# Antibody Fv design against an antibiotic biosynthesis monooxygenase from Alphaproteobacteria

Target sequence: MTAHIIETVTFRLEDGVSKQRFLETVAASTEFIKNRPGFIARRLSCGEDGTWVEHIEWATLEAAQSAAAALPKTESVRPFLDCINGPSAVLRHSVLAVSA

Starting Fv, numbered sequentially along each chain: VH: EVQLQQSGPELVKPGASVKMSCKASGYTFTSDVMHWVKQKPGQGLEWIGYIDTENGKEKYNEKFKGKATLTSDKSSSTAYMELSSLTSEDSAVYYCAREPMFEYWGQGTLVTVSA VL: DIVMTQSPATLSVTPGDRVSLSCRASQSYLNSHHWYRQKSHESPRLLIKYNEKLQSGIPSRFSGSGSGSDFTLSINSVEPEDVGVYYCQNWKGGQITFGSGTKLEIK

This is the structural model for those sequences.
Amino acid sequence: MTAHIIETVTFRLEDGVSKQRFLETVAASTEFIKNRPGFIARRLSCGEDGTWVEHIEWATLEAAQSAAAALPKTESVRPFLDCINGPSAVLRHSVLAVSA
Amino acid sequence: EVQLQQSGPELVKPGASVKMSCKASGYTFTSDVMHWVKQKPGQGLEWIGYIDTENGKEKYNEKFKGKATLTSDKSSSTAYMELSSLTSEDSAVYYCAREPMFEYWGQGTLVTVSA
Amino acid sequence: DIVMTQSPATLSVTPGDRVSLSCRASQSYLNSHHWYRQKSHESPRLLIKYNEKLQSGIPSRFSGSGSGSDFTLSINSVEPEDVGVYYCQNWKGGQITFGSGTKLEIK
Repeated sequence: MTAHIIETVTFRLEDGVSKQRFLETVAASTEFIKNRPGFIARRLSCGEDGTWVEHIEWATLEAAQSAAAALPKTESVRPFLDCINGPSAVLRHSVLAVSA
Repeated sequence: EVQLQQSGPELVKPGASVKMSCKASGYTFTSDVMHWVKQKPGQGLEWIGYIDTENGKEKYNEKFKGKATLTSDKSSSTAYMELSSLTSEDSAVYYCAREPMFEYWGQGTLVTVSA
Repeated sequence: DIVMTQSPATLSVTPGDRVSLSCRASQSYLNSHHWYRQKSHESPRLLIKYNEKLQSGIPSRFSGSGSGSDFTLSINSVEPEDVGVYYCQNWKGGQITFGSGTKLEIK
């Protein structure tokens, strides 16, 4: 049995980007991610301090890595990427141990 | 429809201050960031700064620090800019515009600084 | 600081001409560029966002392209209503930068 992979990304928005504007750009990123091979689920949340958390479940590490490589090349998600403070972004992959 | 309605023209003397307004309608005022832009007669566009209307956080172009002060009032859905210590270099049209990608602009406020 | 230089500064054309307006940044950006037209005595109007996406209501004769430090707005067949000053714009790190402007006029 191949364990699923959890991709977490923590990030801050670029200065001057409103939450509402960012959320408007998320729809295109959702469409991109949903259509990637191996995609299972996505949750996107924001803490009180303005730190955002992406939580994406993938069937395999290869699927997660393939999607990450394709993302910056996809014009429809460029507005989403423009909203993110790149230096603040921290990506981790981990093996799903428990799902309830 | 989204509208940004700015206050009327100002004729002011050197050394004075002026405070202009930008009243927003047609959207949730606190969901956006309000920017301000300067344009001297016959010249290009110059970004002044923004205010996050939800939390009051401001950011300024370094050139305008000490010159411009941005505030907002959630209850009236209005953003304000005050220009201090006016000189003839401050004579311009001043625009408000929402978001860093400016889909909607106010009509502009003309400030004329004249002795 | 990043400077965006537009060329040509003035472009005199005949209706029906195909034209290209250039915007060059002093450094490479990762963020997208946006384009505005300002007619005399009016507020600027957003034409193209995110390098290439036409704003609602903008005619298809307008297109945008480019990446890195070089961006282009093209008008396939200029019409008299296209007269005005065109500005490119970028935003990054909370800072907004406008290009120097290109004035489009009819001969």

All structures and outcomes here came from computational predictions, and no affinity was measured.

## Light W91R

Light W91R was predicted to weaken binding relative to the template (the best design so far, here the starting Fv). Trp91 in CDR-L3 had packed against target Glu14, Val17 and Asp82, and the mutant could not be docked with confidence. Arginine might seem suited to two acidic neighbours, but the broad indole surface probably mattered more than charge.

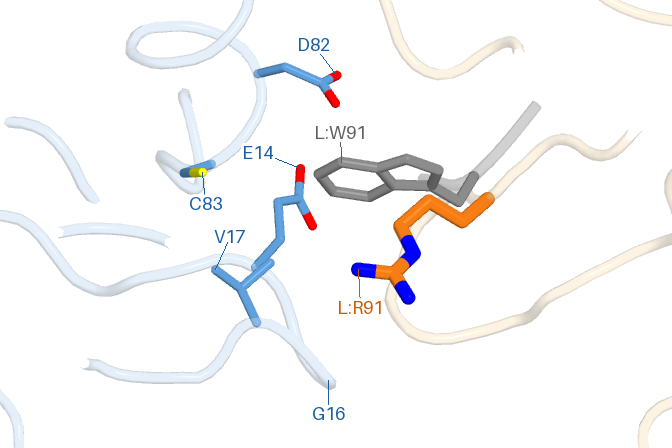
Light W91R with target Glu14, Val17 and Asp82, showing the old side chain in gray, the new one in orange and target residues in blue. Only one of the repeated predictions is pictured each time, with dashes for its possible hydrogen bonds; a bond that most other predictions lack is treated as absent in the text.

## Light S32R

Predicted binding, given light S32R, dropped sharply. Ser32 in CDR-L1 had hydrogen-bonded to target Asp82. No reliable pose emerged to show whether arginine could form a salt bridge instead. A close approach to Asp82 may depend on a short polar side chain.

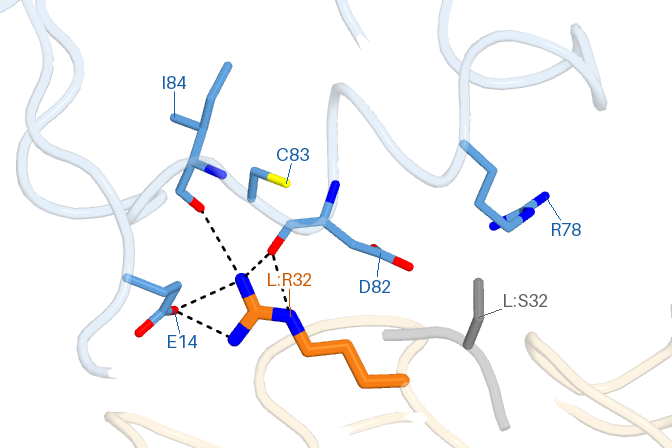
Light S32R with target Arg78, Asp82 and Cys83.

## Light N31F

The light N31F mutant was likely a poorer binder than the template, by prediction. Asn31 in CDR-L1 had only grazed target Glu14 and Asp82, and the mutant's placement was uncertain. Such faint contacts explain little, though a large ring may fit badly beside two carboxylates.

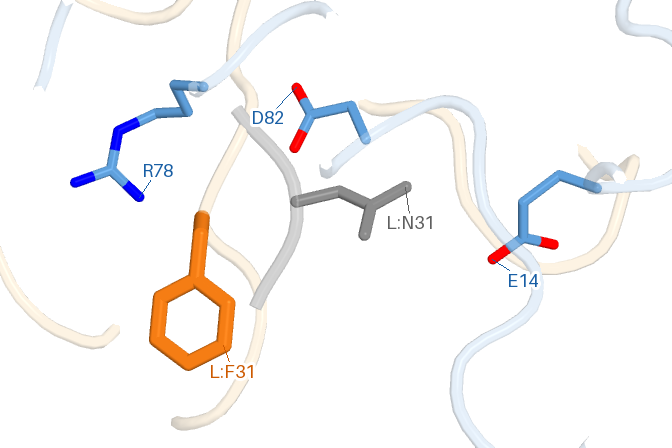
Light N31F laid onto the template's pose, with target Glu14, Arg78 and Asp82.

## Heavy P100Y

Under heavy P100Y, predicted affinity went up. Pro100 in CDR-H3 had made only marginal contact with target Gly16, whereas Tyr100 packed against Val17. Elsewhere, heavy Lys57 gained a salt bridge to target Asp15. The ring probably covered hydrophobic surface that proline could not reach. This mutant became the template.

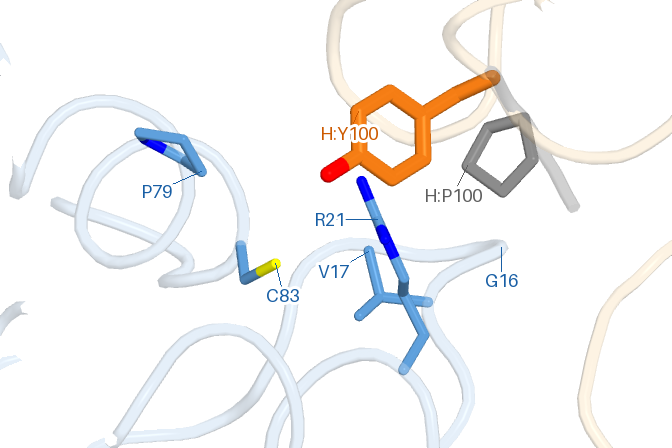
Heavy P100Y with target Gly16, Val17 and Arg21.

## Light N31H/K53Y

In the modelled complex, light N31H/K53Y was a strongly affinity-reducing change. Asn31 had lain at the fringe of target Glu14 and Asp82, and Lys53 in CDR-L2 had just brushed target Glu75. The mutant had no dependable pose. It again put a ring at light 31, and also removed a positive charge near an acid, but the two effects could not be separated.

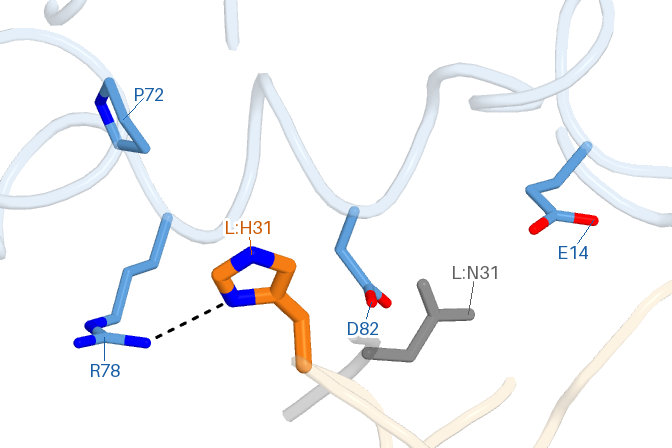
Light N31H, from the N31H/K53Y mutant, with target Glu14, Arg78 and Asp82.

## Heavy S31Y/light S32A

The predictions suggested that heavy S31Y/light S32A may render the Fv far less potent at binding. Heavy Ser31 in CDR-H1 had packed on target Gln20 and hydrogen-bonded through its backbone to Ser18. Light Ser32 had held target Asp82 through both backbone and side chain. Alanine cannot make the side-chain bond, and tyrosine may have crowded Gln20, but with the pose unresolved this mutant alone implicated neither mutation specifically.

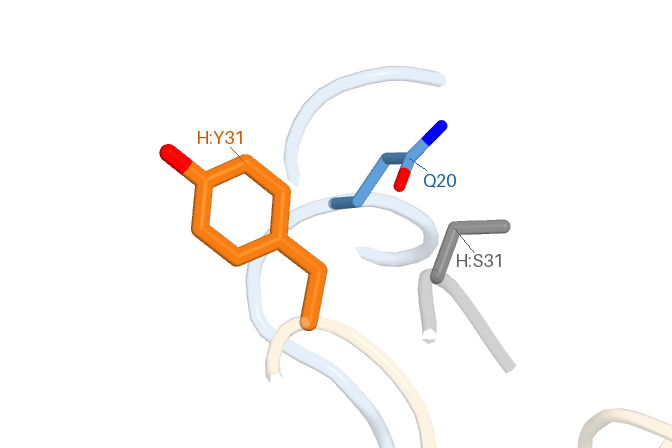
Heavy S31Y, from the heavy S31Y/light S32A mutant, with target Gln20.

## Heavy E99D

Heavy E99D was predicted to strengthen binding. In the template, Glu99 in CDR-H3 had packed against target Arg21 and formed a salt bridge with it. Asp99 kept the bridge, while heavy Asp32 gained a hydrogen bond to target Ser18. Aspartate offers the same charge on a shorter, less flexible side chain, which may have let the heavy-chain loops settle better. The mutation joined P100Y in the template.

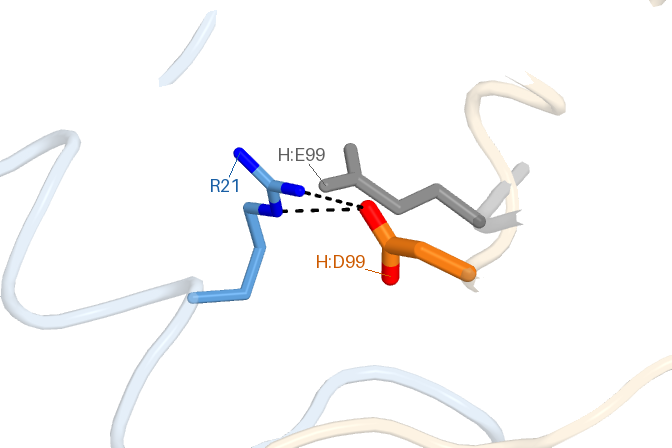
Heavy E99D with target Arg21.

## Light Y50L

Computed binding, given light Y50L, fell steeply. Tyr50 in CDR-L2 had packed on target Pro79. Leu50 kept that contact and also reached Thr25, while heavy Tyr50 gained packing on target Asp15 and heavy Met101 on Arg21. These added contacts do not account for the loss. A flat aromatic ring may simply sit against proline better than a branched side chain does.

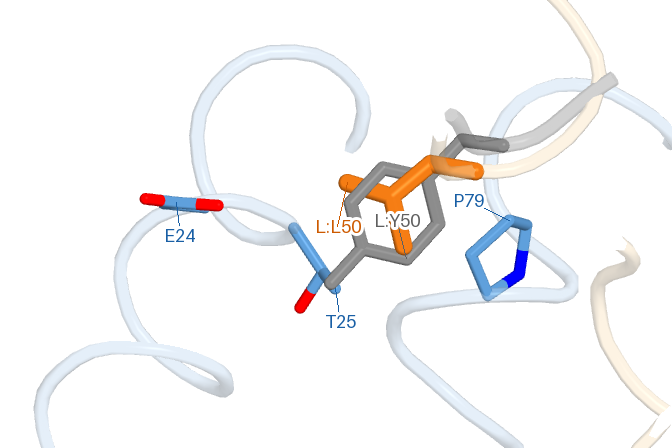
Light Y50L, with the template laid onto the mutant's pose, beside target Glu24, Thr25 and Pro79.

## Light S32A

On its own, light S32A gave what was likely a much poorer binder in the predictions. Ala32 retained the backbone hydrogen bond to target Asp82 and packed on Arg78, but the serine's side-chain bond was gone. A new backbone bond from light Leu30 to Arg78 and packing of heavy Tyr50 on target Asp15 did not compensate. With both arginine and alanine faring badly, the small hydroxyl side chain appeared important. This mutation could also have been enough to explain the result of heavy S31Y/light S32A.

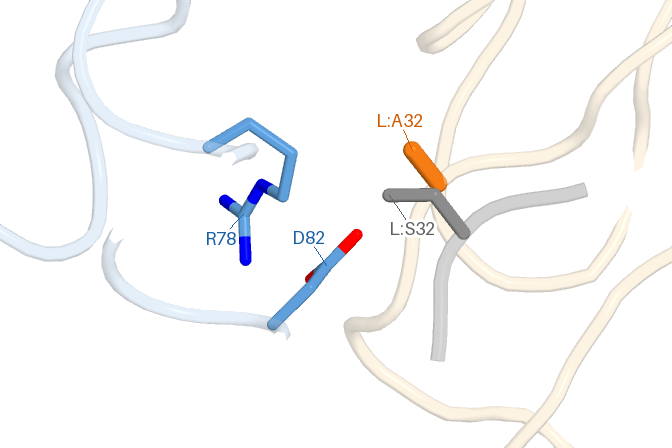
Light S32A with target Arg78 and Asp82.

## Heavy Y50W

Under heavy Y50W, predicted affinity held about steady. Tyr50 in CDR-H2 had packed on target Gly16 and hydrogen-bonded to its backbone. Trp50 lost the bond but packed on both Asp15 and Gly16, so wider coverage of the loop seemed to offset the missing hydroxyl. The template kept tyrosine.

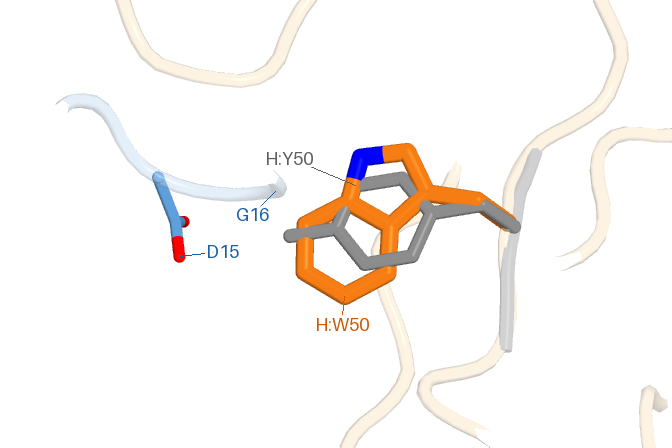
Heavy Y50W with target Asp15 and Gly16.

## Heavy E103Y

For the predicted complex, heavy E103Y was an affinity-reducing change. Glu103 in CDR-H3 had been only loosely in contact with target Arg21, and Tyr103 packed against it. The closer contact came at the cost of a negative charge, which probably served better near the arginine even without a tight pairing.

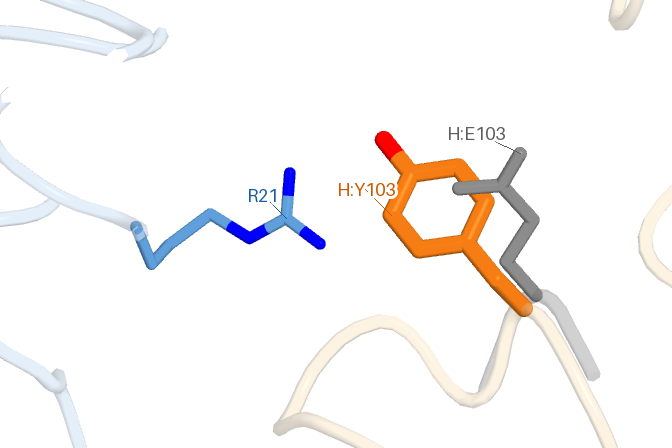
Heavy E103Y with target Arg21.

## Heavy Y100D/light Y50F

Heavy Y100D/light Y50F may, according to the predictions, have left the Fv much less potent at binding. Heavy Tyr100 had packed on target Val17 and Arg21, and light Tyr50 on Pro79. The mutant could not be placed reliably. Aspartate removed a ring and put a charge beside hydrophobic Val17, while phenylalanine removed only a hydroxyl. The first looks more disruptive chemically, but neither was tested alone.

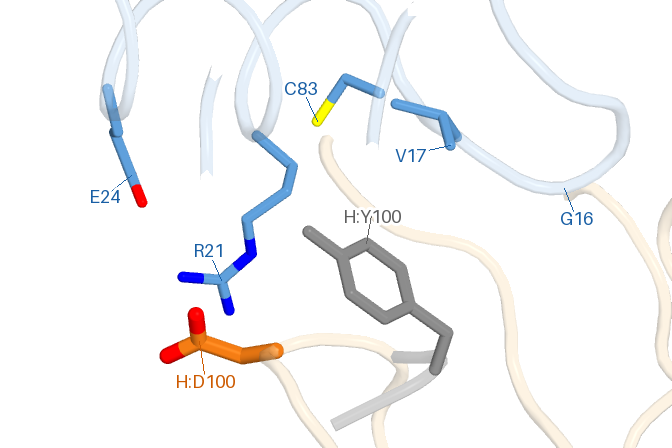
Heavy Y100D, from the heavy Y100D/light Y50F mutant laid onto the template's pose, with target Val17, Arg21 and Glu24.

## Heavy D32Y/V33Y

Heavy D32Y/V33Y in CDR-H1 was predicted to strengthen binding. Asp32 had hydrogen-bonded to target Ser18. Tyr32 gave that up to pack along helical residues Gln20, Arg21 and Glu24, with a hydrogen bond to Glu24. Val33 had packed only on target Gly16, whereas Tyr33 spanned Gly16, Val17 and Ser18. Together the rings covered more of the loop and adjoining helix, which plausibly explained the gain, although their individual shares were unknown. Both mutations were carried into the template.

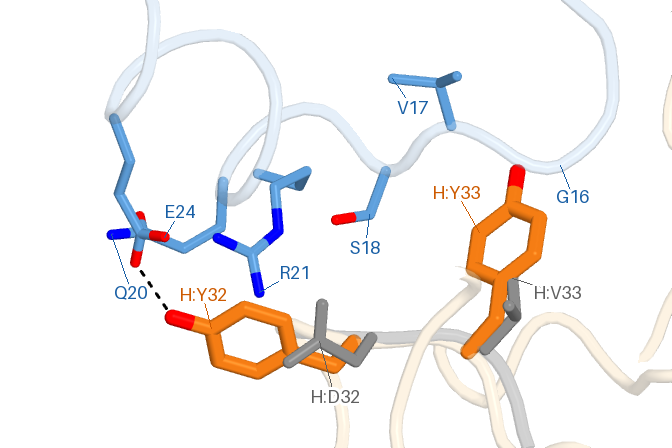
Heavy D32Y/V33Y with target Gly16, Val17, Ser18, Gln20, Arg21 and Glu24.

## Light E52S

Modelled binding, given light E52S, stayed roughly level. Glu52 in CDR-L2 had packed against target Glu75, bringing two negative charges together. Ser52 made no consistent contact with the target. Relief of the repulsion may have balanced the lost packing, or neither mattered much. The template was unchanged.

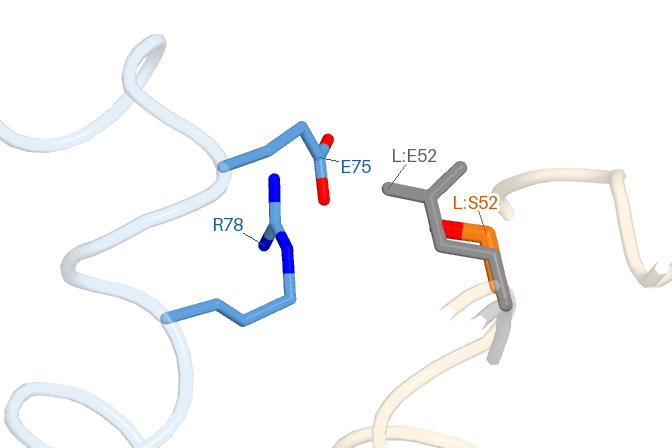
Light E52S with target Glu75 and Arg78.

## Light G93K

The light G93K mutant was likely on par with the template in predicted binding. Gly93 in CDR-L3 had made a backbone hydrogen bond to target Glu14. Lys93 lost it and only skimmed Glu14 and Asp15, forming no salt bridge. Loose attraction to these acids may have made up for the bond, but the mutation was not adopted.

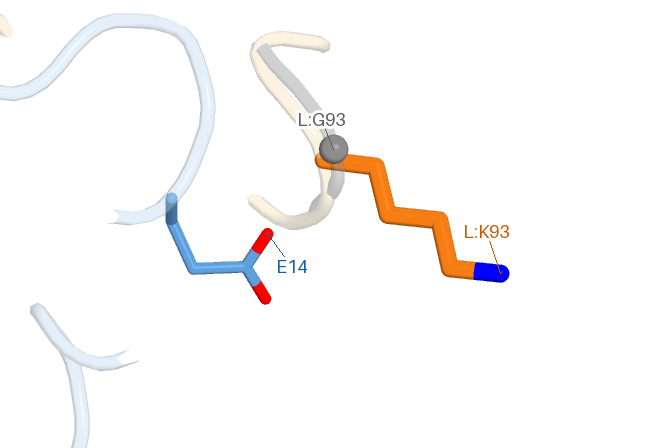
Light G93K with target Glu14.

## Light G94D

Under light G94D, predicted affinity went down. Gly94 in CDR-L3 had formed a backbone-to-backbone hydrogen bond with target Asp15. In the mutant that bond was absent and Asp94 sat close to the like charge of Asp15. Repulsion, perhaps with the loss of glycine's backbone freedom, probably disturbed the pairing of the two loops.

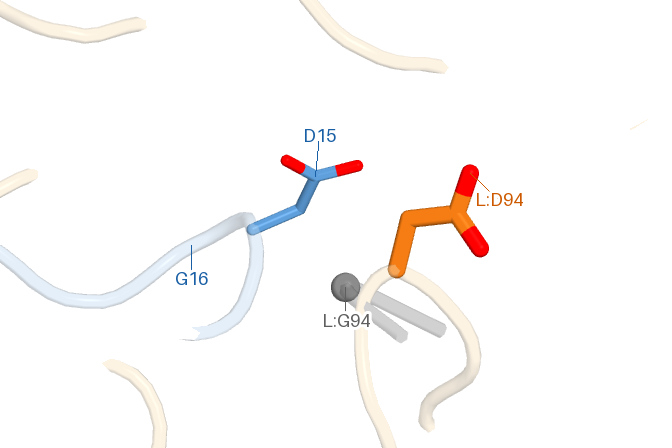
Light G94D with target Asp15 and Gly16.

## Final design: heavy D32Y/V33Y/E99D/P100Y

The best design carried these four heavy-chain mutations and the original light chain. It was predicted to bind far better than the starting Fv, and its interface was modelled with confidence.

Final Fv: VH: EVQLQQSGPELVKPGASVKMSCKASGYTFTSYYMHWVKQKPGQGLEWIGYIDTENGKEKYNEKFKGKATLTSDKSSSTAYMELSSLTSEDSAVYYCARDYMFEYWGQGTLVTVSA VL: DIVMTQSPATLSVTPGDRVSLSCRASQSYLNSHHWYRQKSHESPRLLIKYNEKLQSGIPSRFSGSGSGSDFTLSINSVEPEDVGVYYCQNWKGGQITFGSGTKLEIK

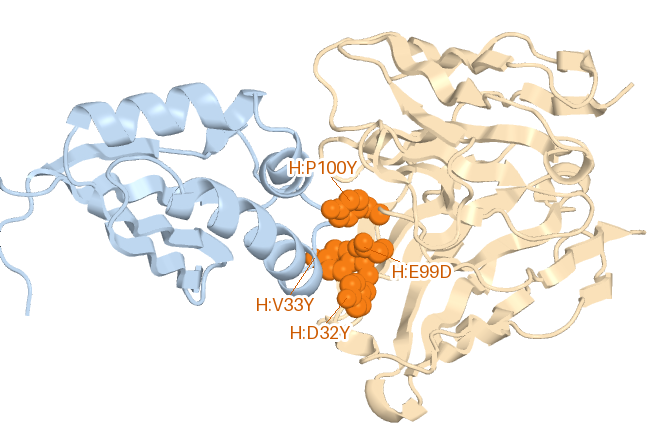
The whole final complex, with the target in pale blue, the Fv in pale orange and the side chains of heavy D32Y/V33Y/E99D/P100Y as orange spheres.

## What the predictions favored for this target

On the target's Gly16–Ser18 loop and the helix bearing Gln20, Arg21 and Glu24, the predictions favored aromatic coverage from the heavy chain. Tyrosine suited heavy 100 and the heavy 32/33 pair, and either tyrosine or tryptophan served at heavy 50. Target Arg21 also called for acidic partners: heavy Asp99 and Glu103 both formed salt bridges with it in the final model.

At target Glu14 and Asp15, the final model used salt bridges from light Lys92 and heavy Lys59, respectively, though neither lysine was mutated. Light Gly94 was best kept for its backbone pairing with Asp15. Around target Pro79 and Asp82, the predictions favored the original light-chain residues: tyrosine at 50 against the proline, serine at 32 bonded to the aspartate, asparagine at 31 beside it, and tryptophan at 91 spanning Glu14, Val17 and Asp82. Light 52 and 93 each tolerated the one substitution tried, without benefit.

The predictions argued against an acid facing target Asp15, a bulky ring at light 31, loss of the hydroxyl at light 32, and replacing light Tyr50 or Trp91 with a non-aromatic side chain. Adding positive charge near the target's acids brought no predicted gain at light 32, 91 or 93, and extra packing did not pay when it cost an acid near Arg21 at heavy 103.